Biochemist: The target is a UPF0506 domain-containing protein from Paragonimus.

Target sequence: MMTGCVIFWSVLLLLTVKEARADDCKEVGEICDGTVFNRCCGELRCQRTFTSRGTCRQCIANGYLCGTDSHCCSKNCYFFQCRS

Starting nanobody: EVQLLESGGGLVQPGGSLRLSCAASGRTFSLALMGWFRQAPGKGREFVATIIWINGSTYYGDSVKGRFTISRDNSKNTAYLQMNSLRAEDTAVYYCAAWSLRDADNPGGDLYQYWGQGTQVTVSS

Co-folded model of the target and the binder:
Amino acid sequence: MMTGCVIFWSVLLLLTVKEARADDCKEVGEICDGTVFNRCCGELRCQRTFTSRGTCRQCIANGYLCGTDSHCCSKNCYFFQCRS
Amino acid sequence: EVQLLESGGGLVQPGGSLRLSCAASGRTFSLALMGWFRQAPGKGREFVATIIWINGSTYYGDSVKGRFTISRDNSKNTAYLQMNSLRAEDTAVYYCAAWSLRDADNPGGDLYQYWGQGTQVTVSS
């Protein structure tokens, strides 16, 4: 009786983790926020600022938040902002 | 490879204050940003505040600017969120998040890569 309940909860947890990971990437132009819960599909990047949500793009435009040069359409990330 | 541990949440009256802590451990040498998001029941995660690790520059969401202050303690690899003048609408689970330059070129490297488990803040009479 008790063993069955424990096994049931464990299986349910594994299933929910799998489905959460599978469902929810955002396509070009869809809203993202820099979290895994609203992540962009594939190699798309979230074009956002520190304080606001953004949209998924193939590369990040000047003035938007970046972490490395490869994020930017310009290939130039200076102090967390894409620049030309 | 970075673990974040939040603490300091709880129940507080409107107008009160709380201080949240987020301790980073593991491979912390390449952390660039630490910050806070919050999520109220039935809502998406909302940006609260972030601090740039190297120079201490801070950014705040509009709903908390002037009431919340983010800071850091270099010796402890810890970020703090001082929450003053709390209101019922501040009730949420508060999540610490971090962004590492080490992982920036990977898929998803434009995301906050590391997240804490969350700490509940409840503002109620």

Every structure and binding effect here is computed, not measured.

How would A104S change the binder's engagement with the target?

Structural biologist: Predicted engagement stays about the same, so the starting design remains the running best. Ala104, in the binder's CDR3 loop, rests against target Thr68 and hydrogen-bonds through its backbone to target His71. Serine holds no steady contact, the pose shifts, and binder Asp110 loses its salt bridge to target Arg45. The contacts don't explain why this is tolerated.

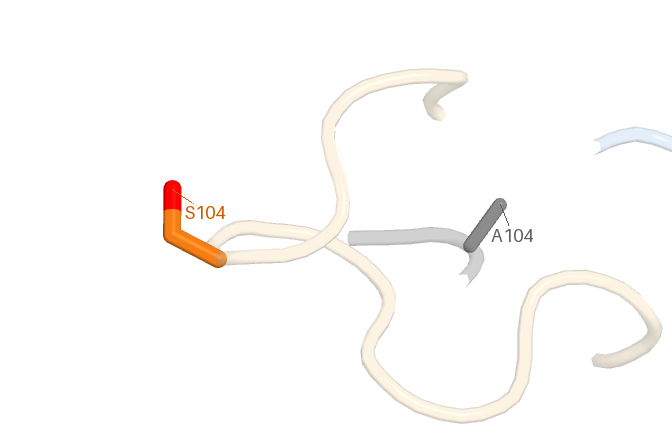
A104S, with the old binder laid onto the new pose: old side chain gray, new one orange, and target residues, blue elsewhere, too distant to draw. These views use one predicted model apiece and draw its polar contacts as dashes; the description keeps to bonds found in a majority of the models.

Biochemist: Judge the D105Q variant: does binding drop?

Structural biologist: Yes, predicted binding drops. Asp105 in CDR3 hydrogen-bonds to target Thr68 and Ser70, while glutamine gives no reliable pose. Those hydroxyls may prefer a short, charged acceptor to a longer, neutral one.

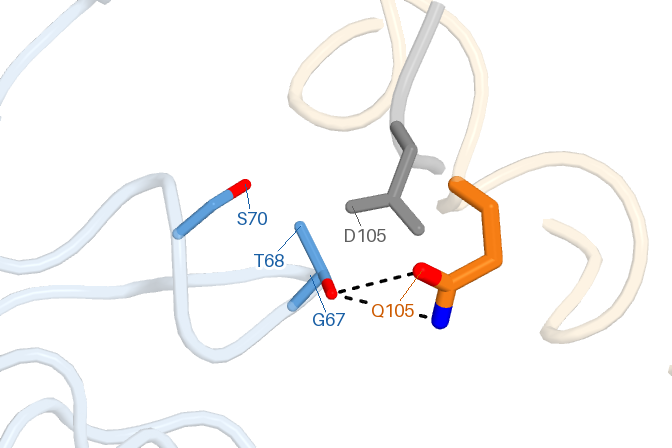
D105Q beside target Gly67, Thr68 and Ser70.

Biochemist: Frankly, is Q113N bad news for binding?

Structural biologist: No, predicted binding rises, and this becomes the running best. Neither amide at this CDR3 position steadily touches the target, so the effect is presumably indirect. Binder Asp105 gains a backbone hydrogen bond to target Arg45, while binder Thr50 leaves target Phe50.

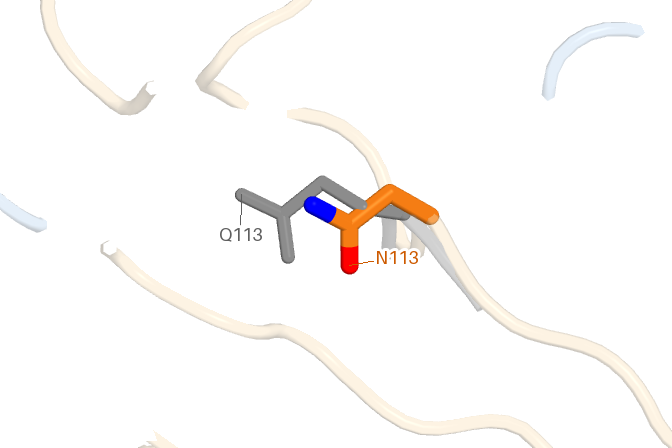
Q113N, with no target residue close enough to draw.

Biochemist: Pick the word for binding with N106G: stronger or weaker?

Structural biologist: Much stronger in the prediction, so it joins Q113N in the running best. This CDR3 position keeps its backbone hydrogen bond to target Arg45. Binder Phe37 and Phe47 now reach target Ser52, and binder Ile54 meets target Phe80. Glycine's backbone freedom may let the whole binder settle better.

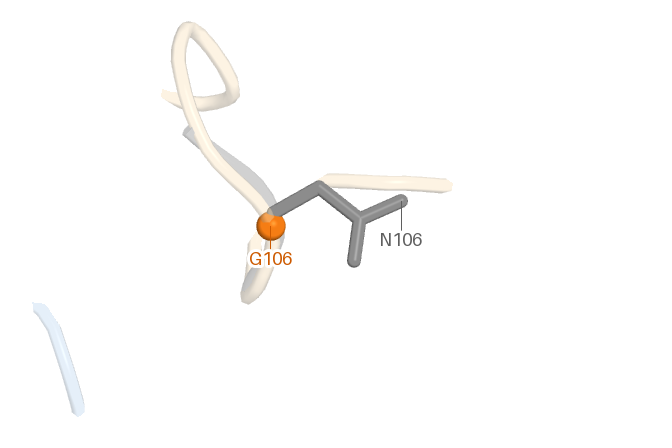
N106G, with no target residue within drawing distance.

Biochemist: What does L111I do to engagement?

Structural biologist: It weakens modelled engagement. Leu111 in CDR3 covers target Gly34, Thr35 and Val36. Isoleucine misses Thr35, and the newly gained contacts with target Ser52 and Phe80 disappear. Branching nearer the backbone probably fits this loop less well.

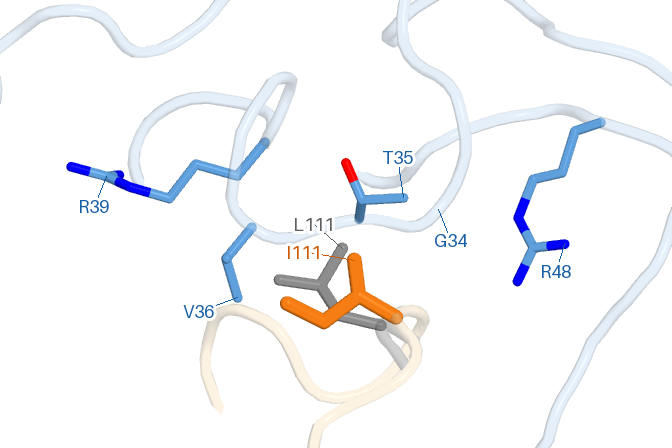
L111I among target Gly34, Thr35, Val36, Arg39 and Arg48.

Biochemist: Your verdict on L33I: does binding fall?

Structural biologist: Yes, it is predicted to fall. Leu33 in CDR1 only grazes target Leu65, whereas isoleucine packs against it, and binder Thr50 gains a hydrogen bond to the backbone of target Phe50. These added contacts leave the decline unexplained.

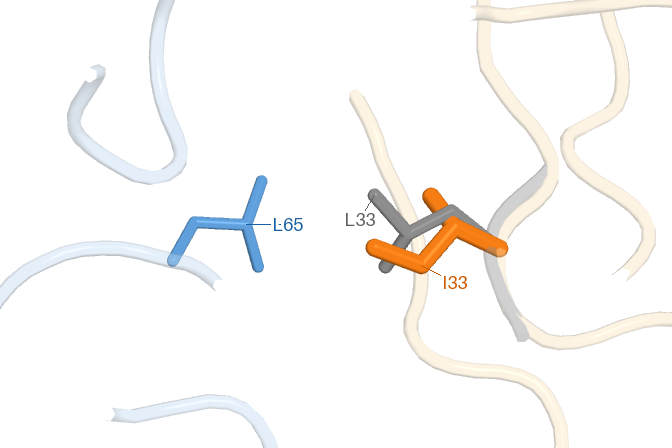
L33I next to target Leu65.

Biochemist: Is A32N bad news?

Structural biologist: Yes, predicted binding suffers badly. Both residues at this CDR1 position lie against target Phe80, but with asparagine, binder Phe37 and Phe47 leave target Ser52, and binder Asp110 loses its salt bridge to target Arg48. A larger, polar group against the aromatic ring may nudge the binder out of place.

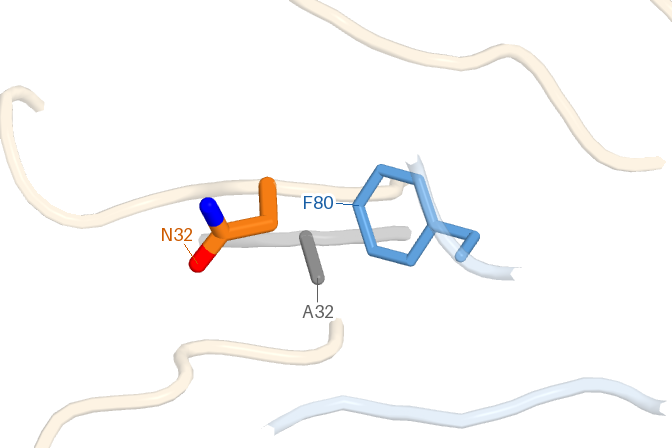
A32N next to target Phe80.

Biochemist: Stronger or weaker with G108S?

Structural biologist: Far weaker, as modelled. Gly108 in CDR3 brushes target Arg45, while serine has no lasting contact. Binder Leu101 gains target Phe80, but binder Ile54 loses it, binder Phe37 leaves target Ser52, and binder Asp105 loses its backbone bond to target Arg45. The loop may need a shape that glycine adopts more easily.

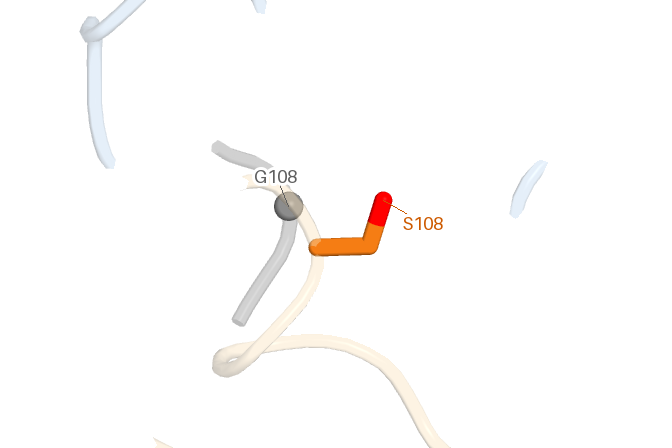
G108S, with no target residue near enough to show.

Biochemist: How would D105Q change engagement in the current running best?

Structural biologist: It greatly weakens predicted engagement. Here binder Asp105 bonds to target Arg45 through the backbone, as well as to target Thr68 and Ser70. Glutamine again yields no trustworthy pose, suggesting that the preference for aspartate holds in both backgrounds.

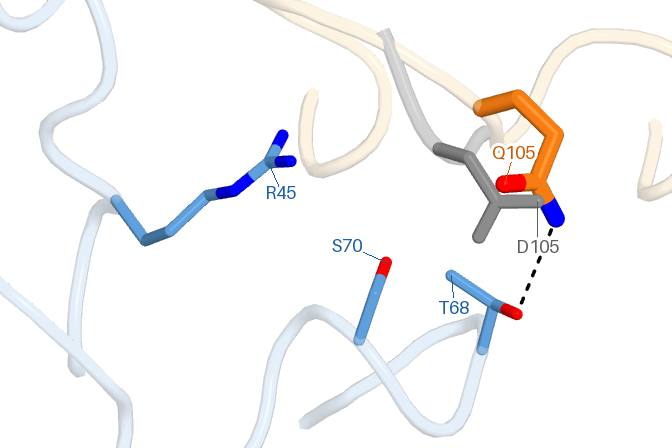
D105Q beside target Arg45, Thr68 and Ser70.

Biochemist: Judge Y112G: does binding drop?

Structural biologist: Yes, computed binding drops steeply. Tyr112 in CDR3 makes a backbone-to-backbone hydrogen bond with target Gly34, and the variant cannot be placed confidently. Glycine could make that bond in principle, so the tyrosine side chain probably helps hold the backbone in position.

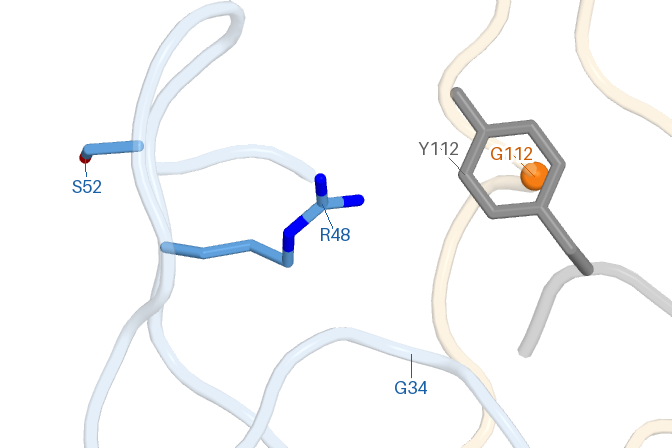
Y112G with target Gly34, Arg48 and Ser52.

Biochemist: Does D110I spell trouble?

Structural biologist: Yes, expected binding suffers. Asp110 in CDR3 forms salt bridges with target Arg45 and Arg48 and hydrogen-bonds to the backbone of target Cys46. Isoleucine keeps a backbone bond to Arg48 and lies against target Leu65, Cys66, Gly67 and Phe80, while packing elsewhere rearranges. Nonpolar contact apparently cannot replace the carboxylate's interactions.

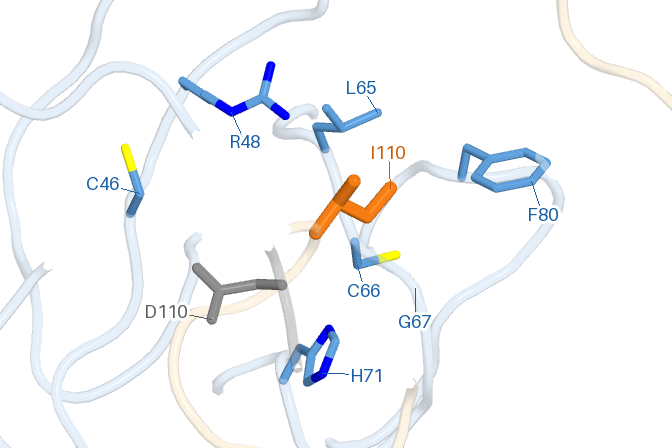
D110I with target Cys46, Arg48, Leu65, Cys66, Gly67, His71 and Phe80.

Biochemist: Which word fits G109S, stronger or weaker?

Structural biologist: Weaker, by prediction. Gly109 in CDR3 skims target Arg45 and His71. Serine hydrogen-bonds to both, but binder Phe37 loses target Ser52. The new bonds may not repay the cost of adjusting the loop and shedding water.

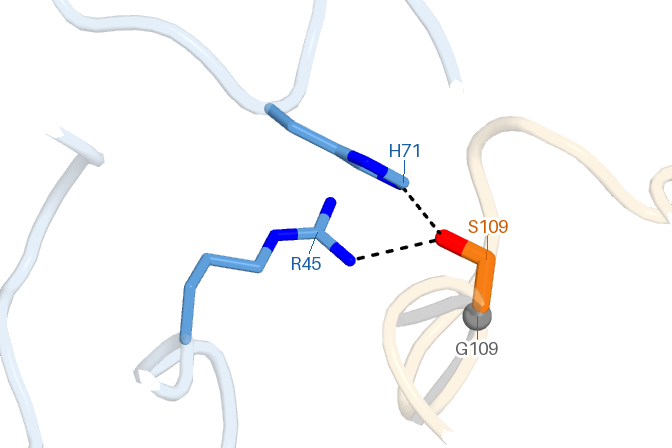
G109S beside target Arg45 and His71.

Biochemist: How would S100N affect engagement?

Structural biologist: It strengthens computed engagement and is carried into the running best. Neither residue at this CDR3 position keeps steady contact with the target, and binder Ala104 stops packing against target Thr68. The contacts don't account for the gain.

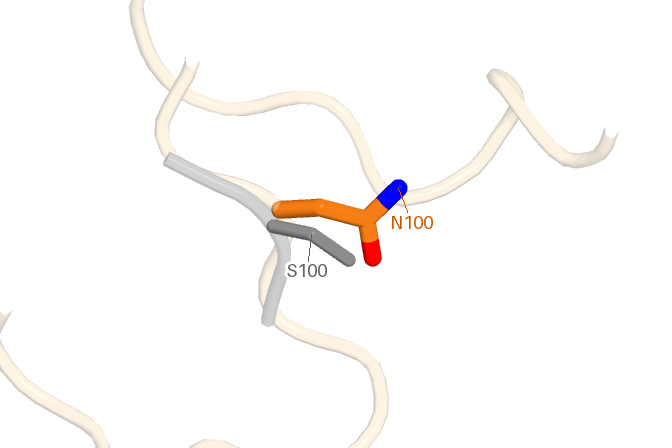
S100N, with no target residue close enough to draw.

Biochemist: Your call on D110E: does binding fall?

Structural biologist: Yes, sharply, in the prediction. Binder Asp110 engages target Arg45, Cys46 and Arg48, but glutamate gives no dependable pose despite its matching charge. Taken with the isoleucine variant, this suggests that the site needs both negative charge and aspartate's short reach.

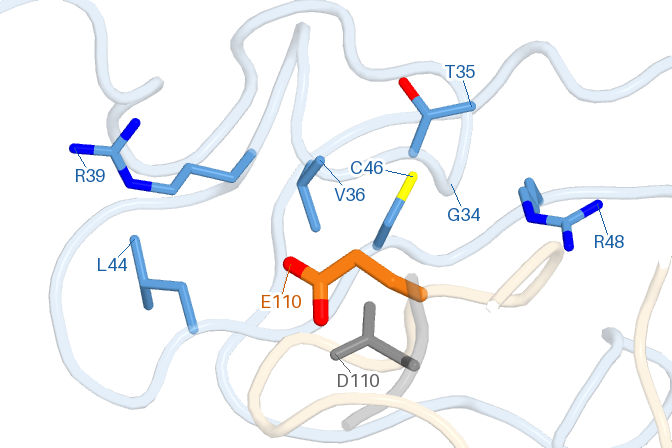
D110E with target Gly34, Thr35, Val36, Arg39, Leu44, Cys46 and Arg48.

Biochemist: Plainly, is L101K bad for binding?

Structural biologist: Yes, modelled binding suffers greatly. Leu101 in CDR3 sits on target Gly67, which lysine hardly reaches. Binder Trp99 loses target Leu65 and His71, and binder Phe47 loses target Ser52, despite new packing on target Phe50 and Phe80. A flexible, charged side chain probably unsettles this patch.

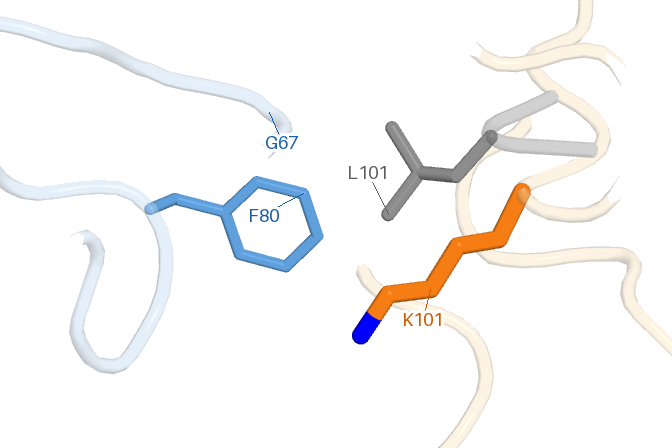
L101K near target Gly67 and Phe80.

Biochemist: Stronger or weaker with I54V?

Structural biologist: Neither: predicted binding is about equal, and the running best keeps isoleucine. Ile54 in CDR2 leans on target Phe80, while the smaller valine just brushes target Phe79 and Phe80. Close packing here seems dispensable.

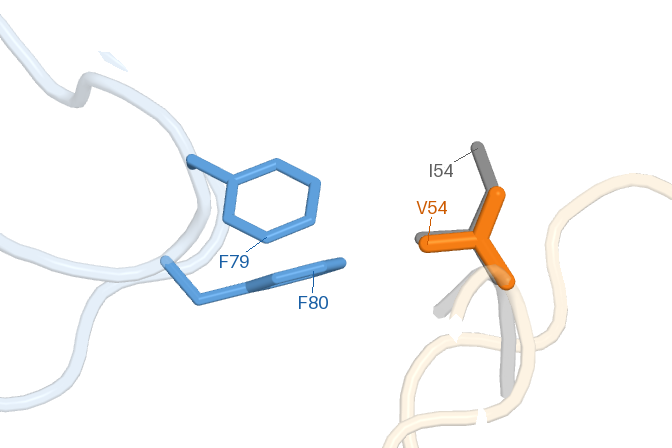
I54V near target Phe79 and Phe80.

Biochemist: What would A104T do to engagement?

Structural biologist: It weakens predicted engagement. The backbone bond to target His71 survives, but neighbouring binder Asp105 loses its hydrogen bond to target Thr68. Since serine is tolerated in the starting design, threonine's branched bulk is a likelier cause than its hydroxyl.

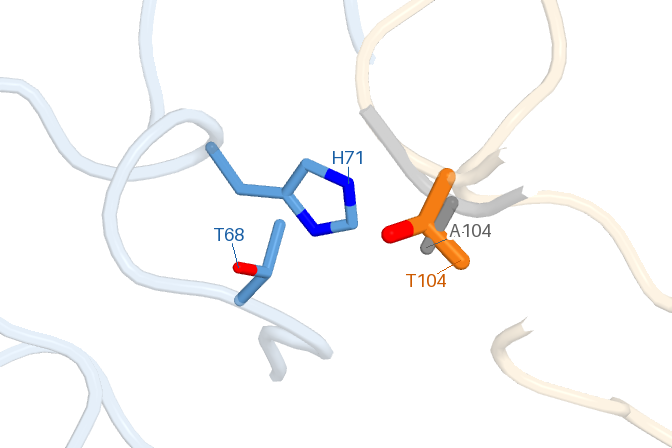
A104T beside target Thr68 and His71.

Biochemist: Judge P107W: does binding drop?

Structural biologist: Yes, a large drop is predicted. Pro107 in CDR3 lightly touches target Gly42, Glu43 and Arg45, and tryptophan leaves the pose uncertain. Proline may set the loop's turn, or the large indole may lack room.

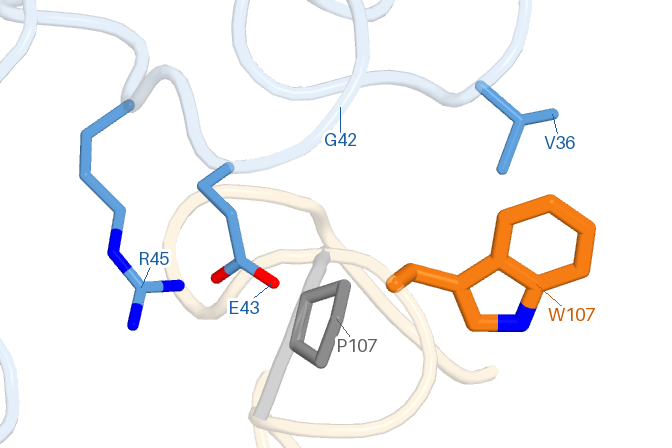
P107W laid onto the earlier design's pose, with target Val36, Gly42, Glu43 and Arg45.

Biochemist: Is Y59P bad news for binding?

Structural biologist: Yes, computed binding suffers severely. Tyr59 in CDR2 packs against target Phe50, and no convincing pose emerges with proline. It removes both an aromatic ring and a backbone hydrogen-bond donor, so it may disturb the binder's fold as well as the contact.

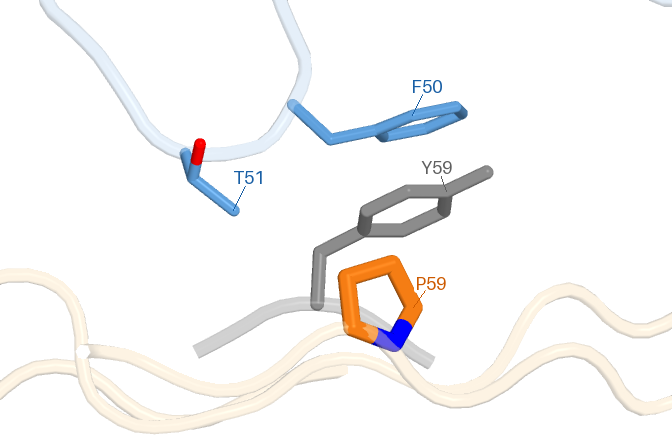
Y59P beside target Phe50 and Thr51.

Biochemist: Which design is best overall?

Structural biologist: S100N/N106G/Q113N, which is predicted to bind far better than the start and has a confidently modelled interface. Its substitutions all lie in CDR3 and appear to act indirectly, with N106G giving the largest step.

Final sequence: EVQLLESGGGLVQPGGSLRLSCAASGRTFSLALMGWFRQAPGKGREFVATIIWINGSTYYGDSVKGRFTISRDNSKNTAYLQMNSLRAEDTAVYYCAAWNLRDADGPGGDLYNYWGQGTQVTVSS

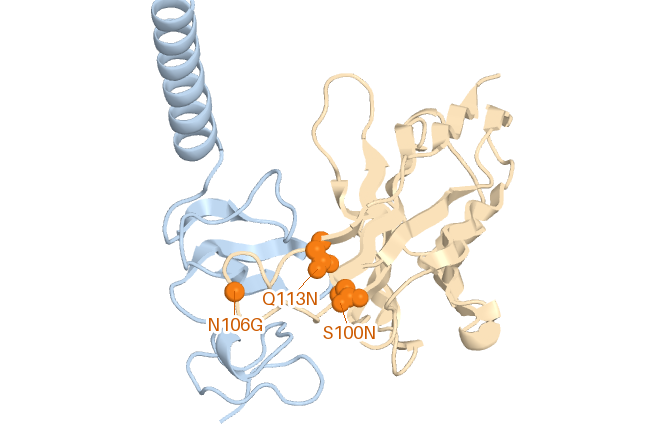
The final complex, target pale blue and binder pale orange, with S100N/N106G/Q113N as orange spheres.

Biochemist: So what does this target want from a binder?

Structural biologist: The predictions favor short acidic side chains in CDR3: binder Asp110 for target Arg45 and Arg48, and binder Asp105 for target Thr68 and Ser70. Around them they favor nonpolar packing, with binder Leu111 on target Gly34 to Val36, Leu101 on target Gly67, a small Ala32 on target Phe80, and an aromatic Tyr59 on target Phe50.

Binder Trp99 and Ile52 add modelled packing, as do its framework residues Phe37, Arg45, Phe47 and Trp115, though no variant tests them.

Loop shape seems to matter too. In the binder, the predictions favor glycine at 106, 108 and 109, asparagine at 100 and 113, and keeping Pro107 and Tyr112. They disfavor lengthening or neutralizing either aspartate, isoleucine at 33 or 111, threonine at 104, asparagine at 32, lysine at 101 and proline at 59. An added contact alone is no assurance of better predicted binding.